# A nanobody against an MmcQ/YjbR family DNA-binding protein

A glutamate on an acidic helix, flanked by leucines, is the landmark of this site on an MmcQ/YjbR family DNA-binding protein. The binder is a 118-residue nanobody. All structures and outcomes here are computed, and none has been checked by experiment.

Target sequence: MADWYDVARIAAALPETDEQTPRTWRVRKKRIAWERPLRKADLAALGADAPTGDILGVRVSDEGVKLALVADDPAVYFTTPHFDGYPIVLIRLAAIEPDELEELVTEAWLTQAPATLVEKFLADVQ

Starting nanobody: QVQLQESGGGLVQAGGSLRLSCAASGTEYTPFYMGWYRQAPGKERELVAGITSRGSTNYADSVKSRFTISRDNAKNTVYLQMNSLKPEDTAVYYCAARMRPSEGELYWGQGTQVTVSS

Numbering is sequential along each chain, not by an antibody scheme. The landmark is target E107, hydrogen-bonded by nanobody T52 and S56. CDR1, CDR2 and CDR3 gather around its helix, while framework Y37 and L47 meet the target's C-terminal stretch. Every mutation is in the nanobody, and each variant is compared with the template, the best design so far.

## 1. T52Q and P101Y

T52Q in CDR2 with P101Y in CDR3 is expected to reduce affinity sharply. In the template, T52 hydrogen-bonds to target E107, and P101 rests against target E102, E103 and T106. The variant has no reliable pose. Both replacements are larger and may crowd the helix, but their effects cannot be separated.

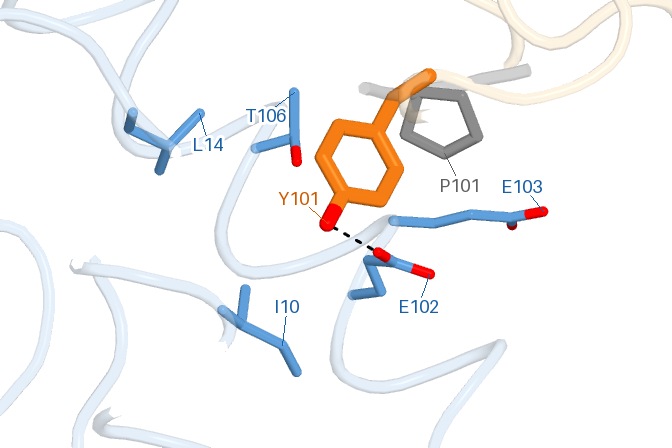
P101Y near target E102, E103 and T106, with the old side chain gray, the new one orange and target residues blue. Throughout, dashed lines are the polar contacts of just the one model drawn; the text follows the consensus of the predictions, so the two can differ.

## 2. Y33R

With Y33R in CDR1, predicted affinity falls steeply. The tyrosine lies against target L110 and L122, and with arginine the model cannot place the nanobody confidently. A flexible, charged side chain is probably a poor substitute for a ring against these leucines, however acidic the neighbourhood.

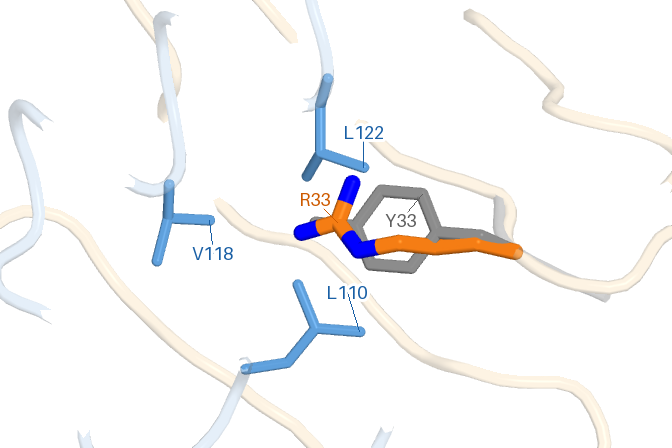
Y33R laid onto the template's pose, with target L110, V118 and L122.

## 3. R98N

The CDR3 mutation R98N is expected to cost a great deal of affinity. R98 donates a hydrogen bond to the backbone of target F121, and no dependable pose remains without it. Asparagine can also donate hydrogen bonds, but is likely too short to span the gap.

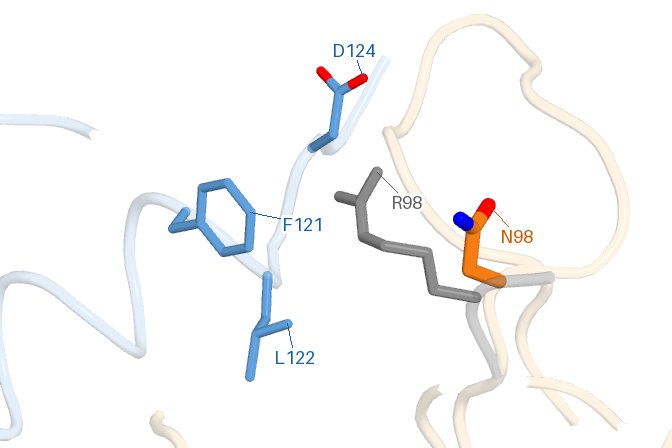
R98N laid onto the template's pose, with target F121, L122 and D124.

## 4. R54N

R54N, in CDR2, brings a large drop in expected affinity. The arginine lies along target L69, L104 and E107 and forms salt bridges with E100 and E103. The variant yields no trustworthy complex. Besides lacking the charge, asparagine is short and polar, so it plausibly leaves the leucines uncovered.

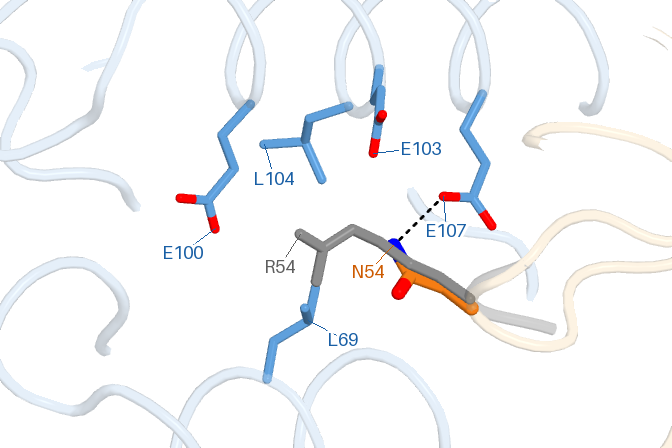
R54N with target L69, E100, E103, L104 and E107.

## 5. S56D and N58K

Pairing S56D with N58K in CDR2 is expected to reduce affinity greatly. S56 hydrogen-bonds to target E107, while N58 only grazes target L110 and V118. The variant's placement is uncertain. Aspartate would set a negative charge against E107, and lysine would bring charge near hydrophobic residues, so either could be responsible.

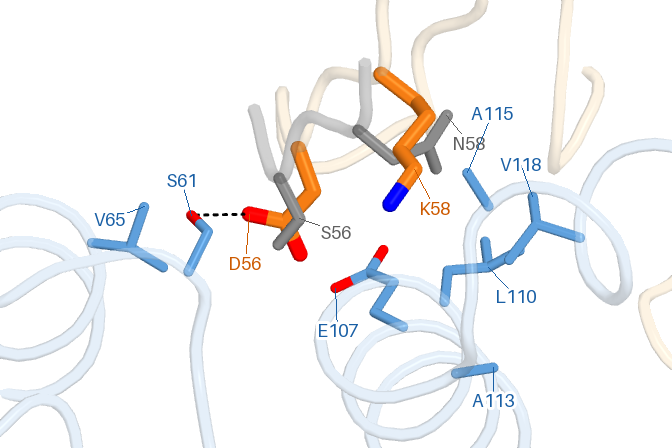
S56D and N58K with target residues including E107, L110 and V118.

## 6. G55S

G55S in CDR2 is expected to leave affinity about the same. The glycine just brushes target S61 and V65, and the serine makes no lasting contact. Neighbouring S56 also loses its packing against target E107. Position 55 seems to tolerate a small side chain without profiting from it, and the template keeps glycine.

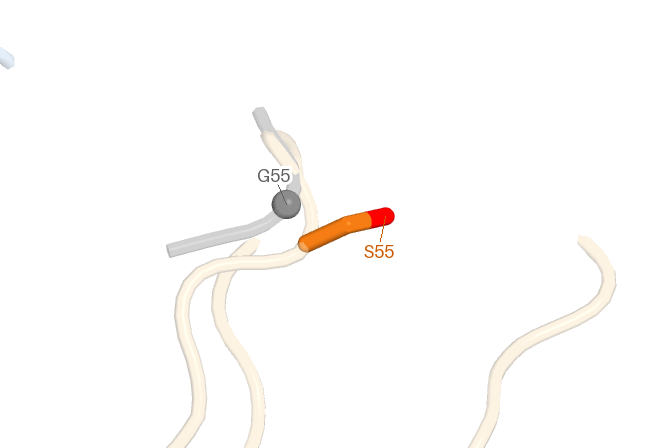
G55S, with no target residue close enough to be drawn.

## 7. G55S and P101F

When G55S is combined with P101F in CDR3, expected affinity drops sharply. No convincing pose replaces the one in which P101 sits on target E102, E103 and T106. Since G55S alone is roughly neutral, phenylalanine is the likely cause. Its ring may not fit there, and the loop loses proline's backbone restraint.

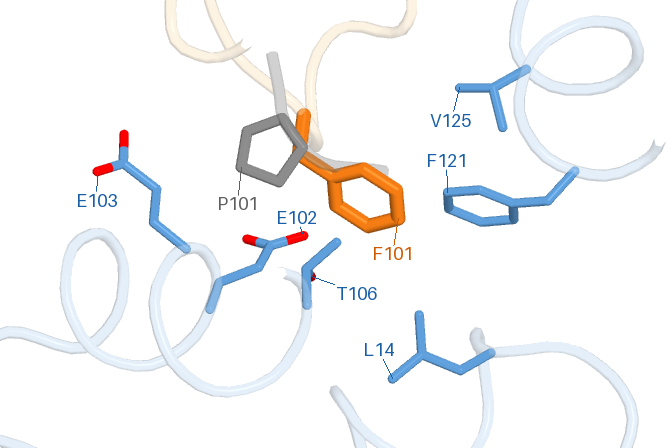
P101F with target residues including E102, E103 and T106.

## 8. F32V and G55R

F32V in CDR1 and G55R in CDR2 are together expected to weaken binding severely. F32 spreads across target E103, T106, E107 and L110, whereas G55 is peripheral. The variant finds no settled pose. Valine would cover less of the helix, though the bulky arginine at 55 may also contribute.

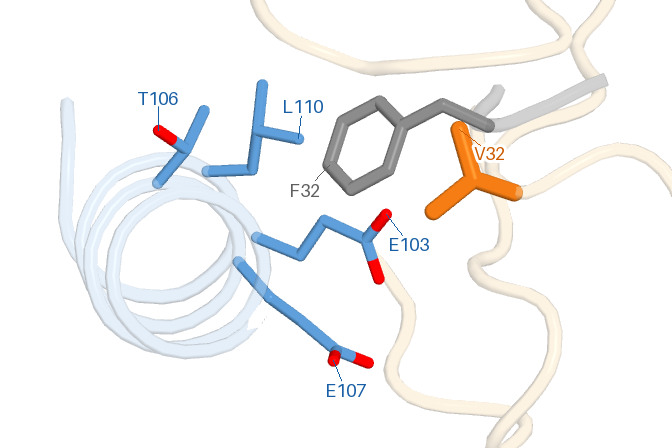
F32V with target E103, T106, E107 and L110.

## 9. R54F and L106F

R54F in CDR2 with L106F in CDR3 is expected to enhance affinity. F54 gives up arginine's salt bridges but packs against target L69, E103, L104 and E107. Given the asparagine result, this position seems to need hydrophobic bulk more than charge. L106 only skims target L122, A123 and D124, whereas F106 rests on V125.

Elsewhere, nanobody L47 and N58 gain contact with target L122, and R100 hydrogen-bonds to the backbone of target D99. Packing of L47 on target E119 and of S56 on E107 is lost. Neither mutation can be credited alone, and both enter the template.

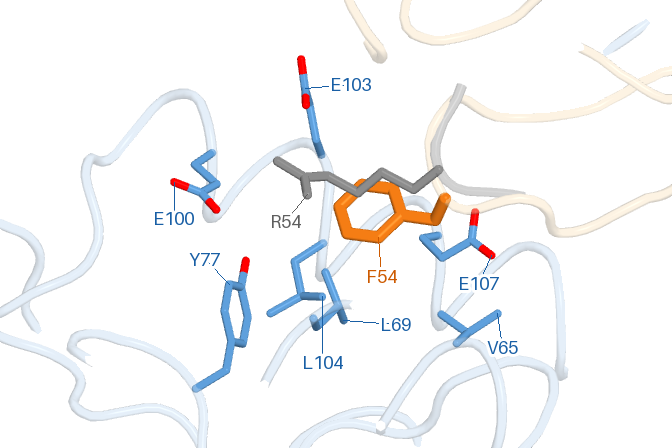
R54F with target residues including L69, E103, L104 and E107.

## 10. G104R

For G104R in CDR3, the expectation is enhanced affinity. Glycine has no stable target contact, and arginine only grazes target V125, so direct contact explains little. Elsewhere, framework R45 gains a salt bridge with target D124, W108 packs on that aspartate, and R98 shows its hydrogen bond to the F121 backbone again. Nanobody F106 and W108 both leave V125. The gain may come from a repositioning of the target's tail. R104 joins the template.

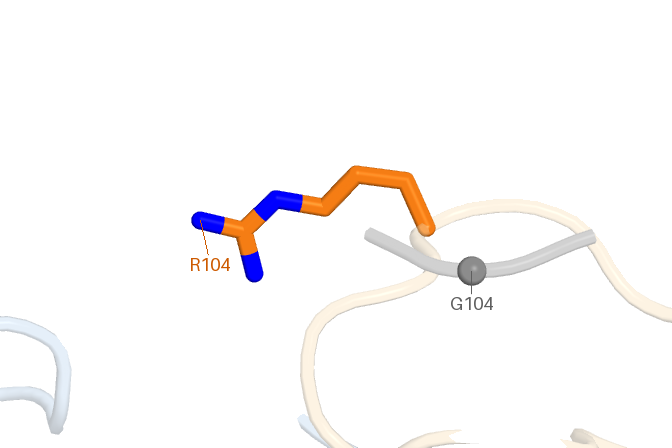
G104R with the old binder laid onto the new pose and no target residue close enough to be drawn.

## 11. F32I

F32I in CDR1 is expected to reduce affinity substantially. F32 covers target E103, T106 and L110, but the variant adopts a different pose, with I32 against target L122. Hydrophobicity alone appears insufficient: the broad, flat ring may be what seats CDR1 on the helix.

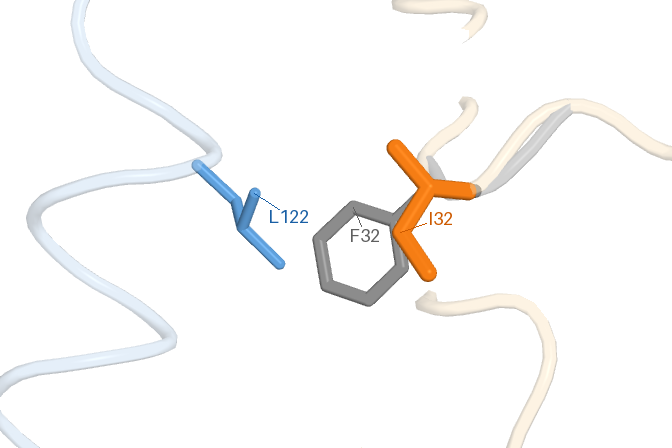
F32I beside target L122, with the old binder laid onto the new pose.

## 12. F32T and S56G

Predicted affinity is far lower with F32T in CDR1 and S56G in CDR2. These remove the ring lying on target E103, T106 and L110 and the hydroxyl bonded to E107, and no credible pose emerges. The isoleucine result suggests that losing the ring could suffice, so the cost of S56G is unknown.

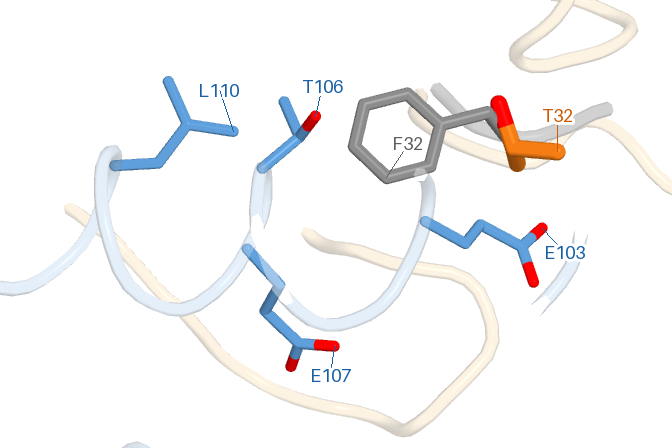
F32T with target E103, T106, E107 and L110.

## 13. S102V

S102V, in CDR3, is expected to lower affinity by a wide margin. Serine lightly touches target E102 in this template, and valine lightly touches E102 and A13. Farther away, R45 loses its salt bridge to target D124, L47 and F106 leave target L122, and F106 and W108 return to V125. The local contacts do not explain so large a loss; branched, nonpolar valine may alter the loop and with it the hold on the tail.

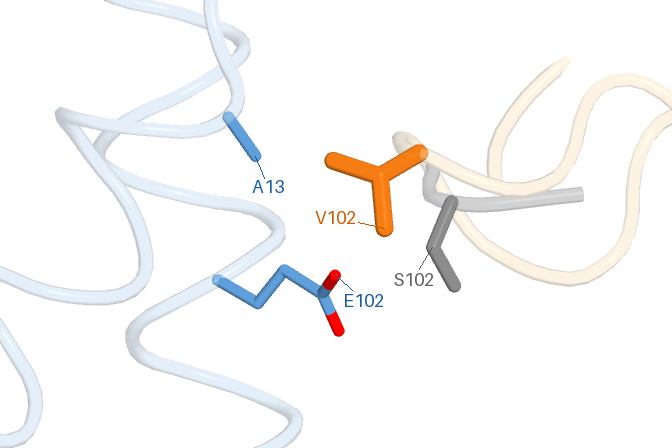
S102V with target A13 and E102.

## 14. M99K

The expected effect of M99K in CDR3 is a steep loss of affinity. Methionine and lysine both merely graze target E103, and the new charge forms no salt bridge there. Nanobody R104 takes over from R45 in pairing with target D124 and also meets Q126, while F106 gains V125. L47 loses target L122, and T52 its packing on E107. The effect looks indirect, perhaps because methionine helps shape CDR3.

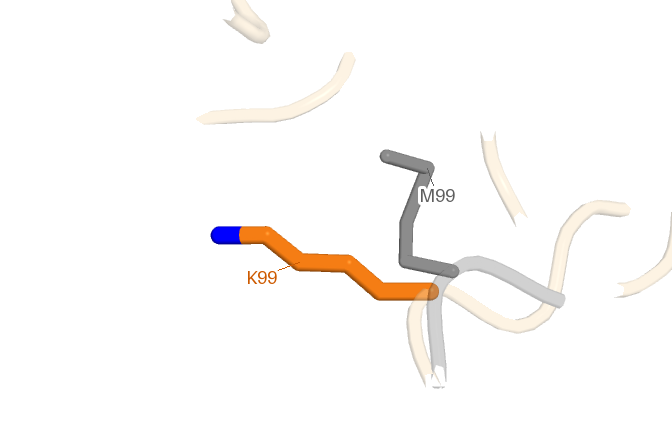
M99K, with no target residue close enough to be drawn.

## 15. S56V and F106I

S56V in CDR2 plus F106I in CDR3 is expected to reduce affinity heavily. In the template, S56 hydrogen-bonds to target E107, and F106 lies on target L122 and D124. The variant cannot be positioned with confidence. Valine lacks the hydroxyl and isoleucine the ring, and either loss could matter.

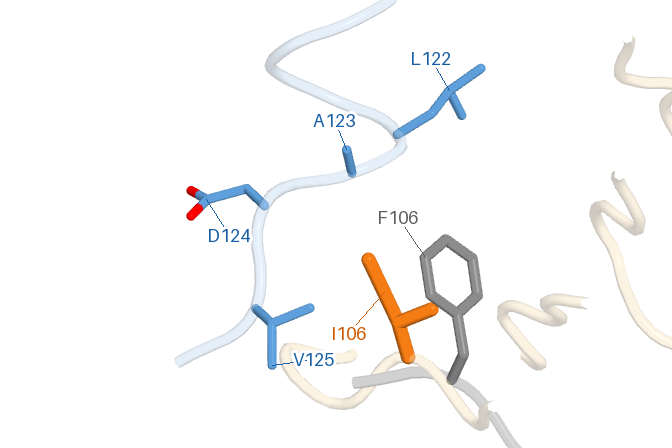
F106I with target L122, A123, D124 and V125.

## 16. P101N

With P101N in CDR3, modelled binding is much weaker. The proline's fit against target E102, E103 and T106 gives way to an unresolved pose. Asparagine is modest in size, yet fares like the variants carrying aromatics here, which suggests that proline's compact ring and backbone restraint are what count.

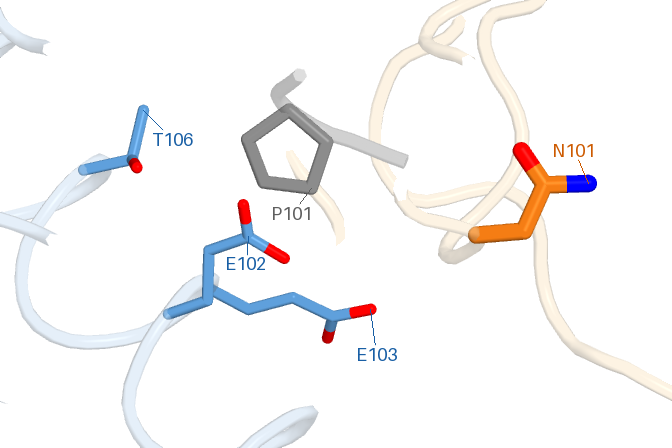
P101N laid onto the template's pose, with target E102, E103 and T106.

## 17. S53K and S102N

S53K in CDR2 alongside S102N in CDR3 is expected to enhance affinity. S53 scarcely reaches target E103, whereas K53 lies against it and forms a salt bridge. N102 turns a glancing contact with target E102 into packing while, unlike valine, staying polar. Both changes plausibly suit this acidic surface, though their shares cannot be separated. Both are carried forward.

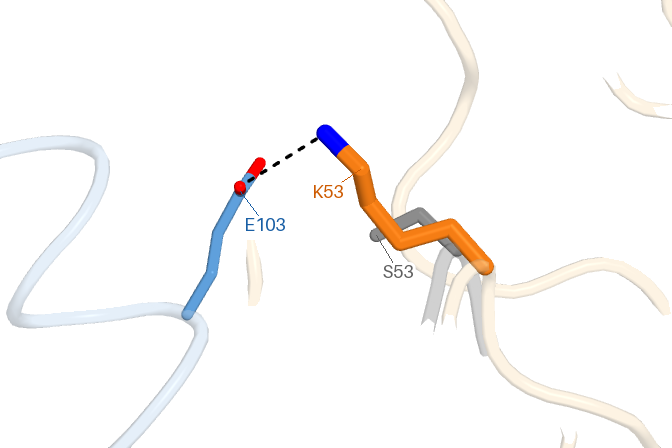
S53K with target E103.

## The final design

The best design overall is variant 17, which carries S53K, R54F, S102N, G104R and L106F. Its interface is confidently modelled, and its predicted affinity is far above that of the starting nanobody.

Final nanobody: QVQLQESGGGLVQAGGSLRLSCAASGTEYTPFYMGWYRQAPGKERELVAGITKFGSTNYADSVKSRFTISRDNAKNTVYLQMNSLKPEDTAVYYCAARMRPNEREFYWGQGTQVTVSS

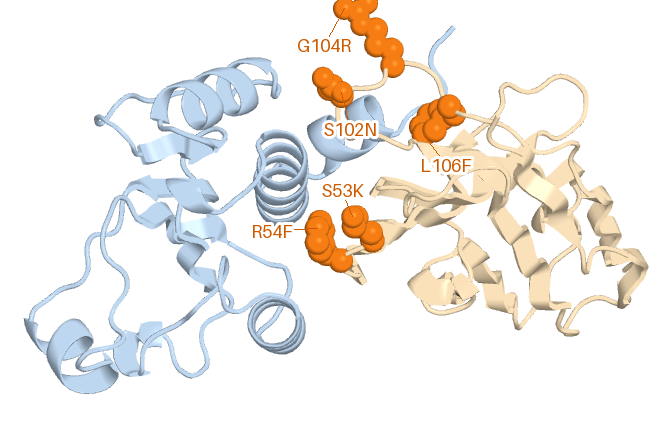
The whole final complex, with the target pale blue, the nanobody pale orange and side chains that differ from the start as orange spheres.

## What this target wants

On the acidic helix, the predictions favor close packing: an aromatic ring at nanobody position 32 over target E103, T106 and L110, proline at 101, and hydrophobic bulk at 54 against target L69 and L104. The small hydroxyl side chains T52 and S56 suit target E107, although each is changed only alongside another mutation.

Positive charge is favored where it reaches a partner. In the final model, nanobody K53 pairs with target E103, R100 with D99, E102 and E103, and R45 with D124. Polar N102 lies against target E102.

At the C-terminal end, the favored arrangement surrounds target L122 with nanobody Y33, L47, N58 and F106. Y37 bonds to the L122 backbone, long R98 reaches the F121 backbone, and W108 rests on D124. Arginine at 104 is favored too, apparently indirectly.

The predictions argue against smaller side chains at 32, asparagine at 54 or 98, any tested replacement of P101, valine at 102, and positive charge at 33 or 99. An acidic target does not make every added positive charge useful, and a residue that hardly touches the target is not necessarily free to change.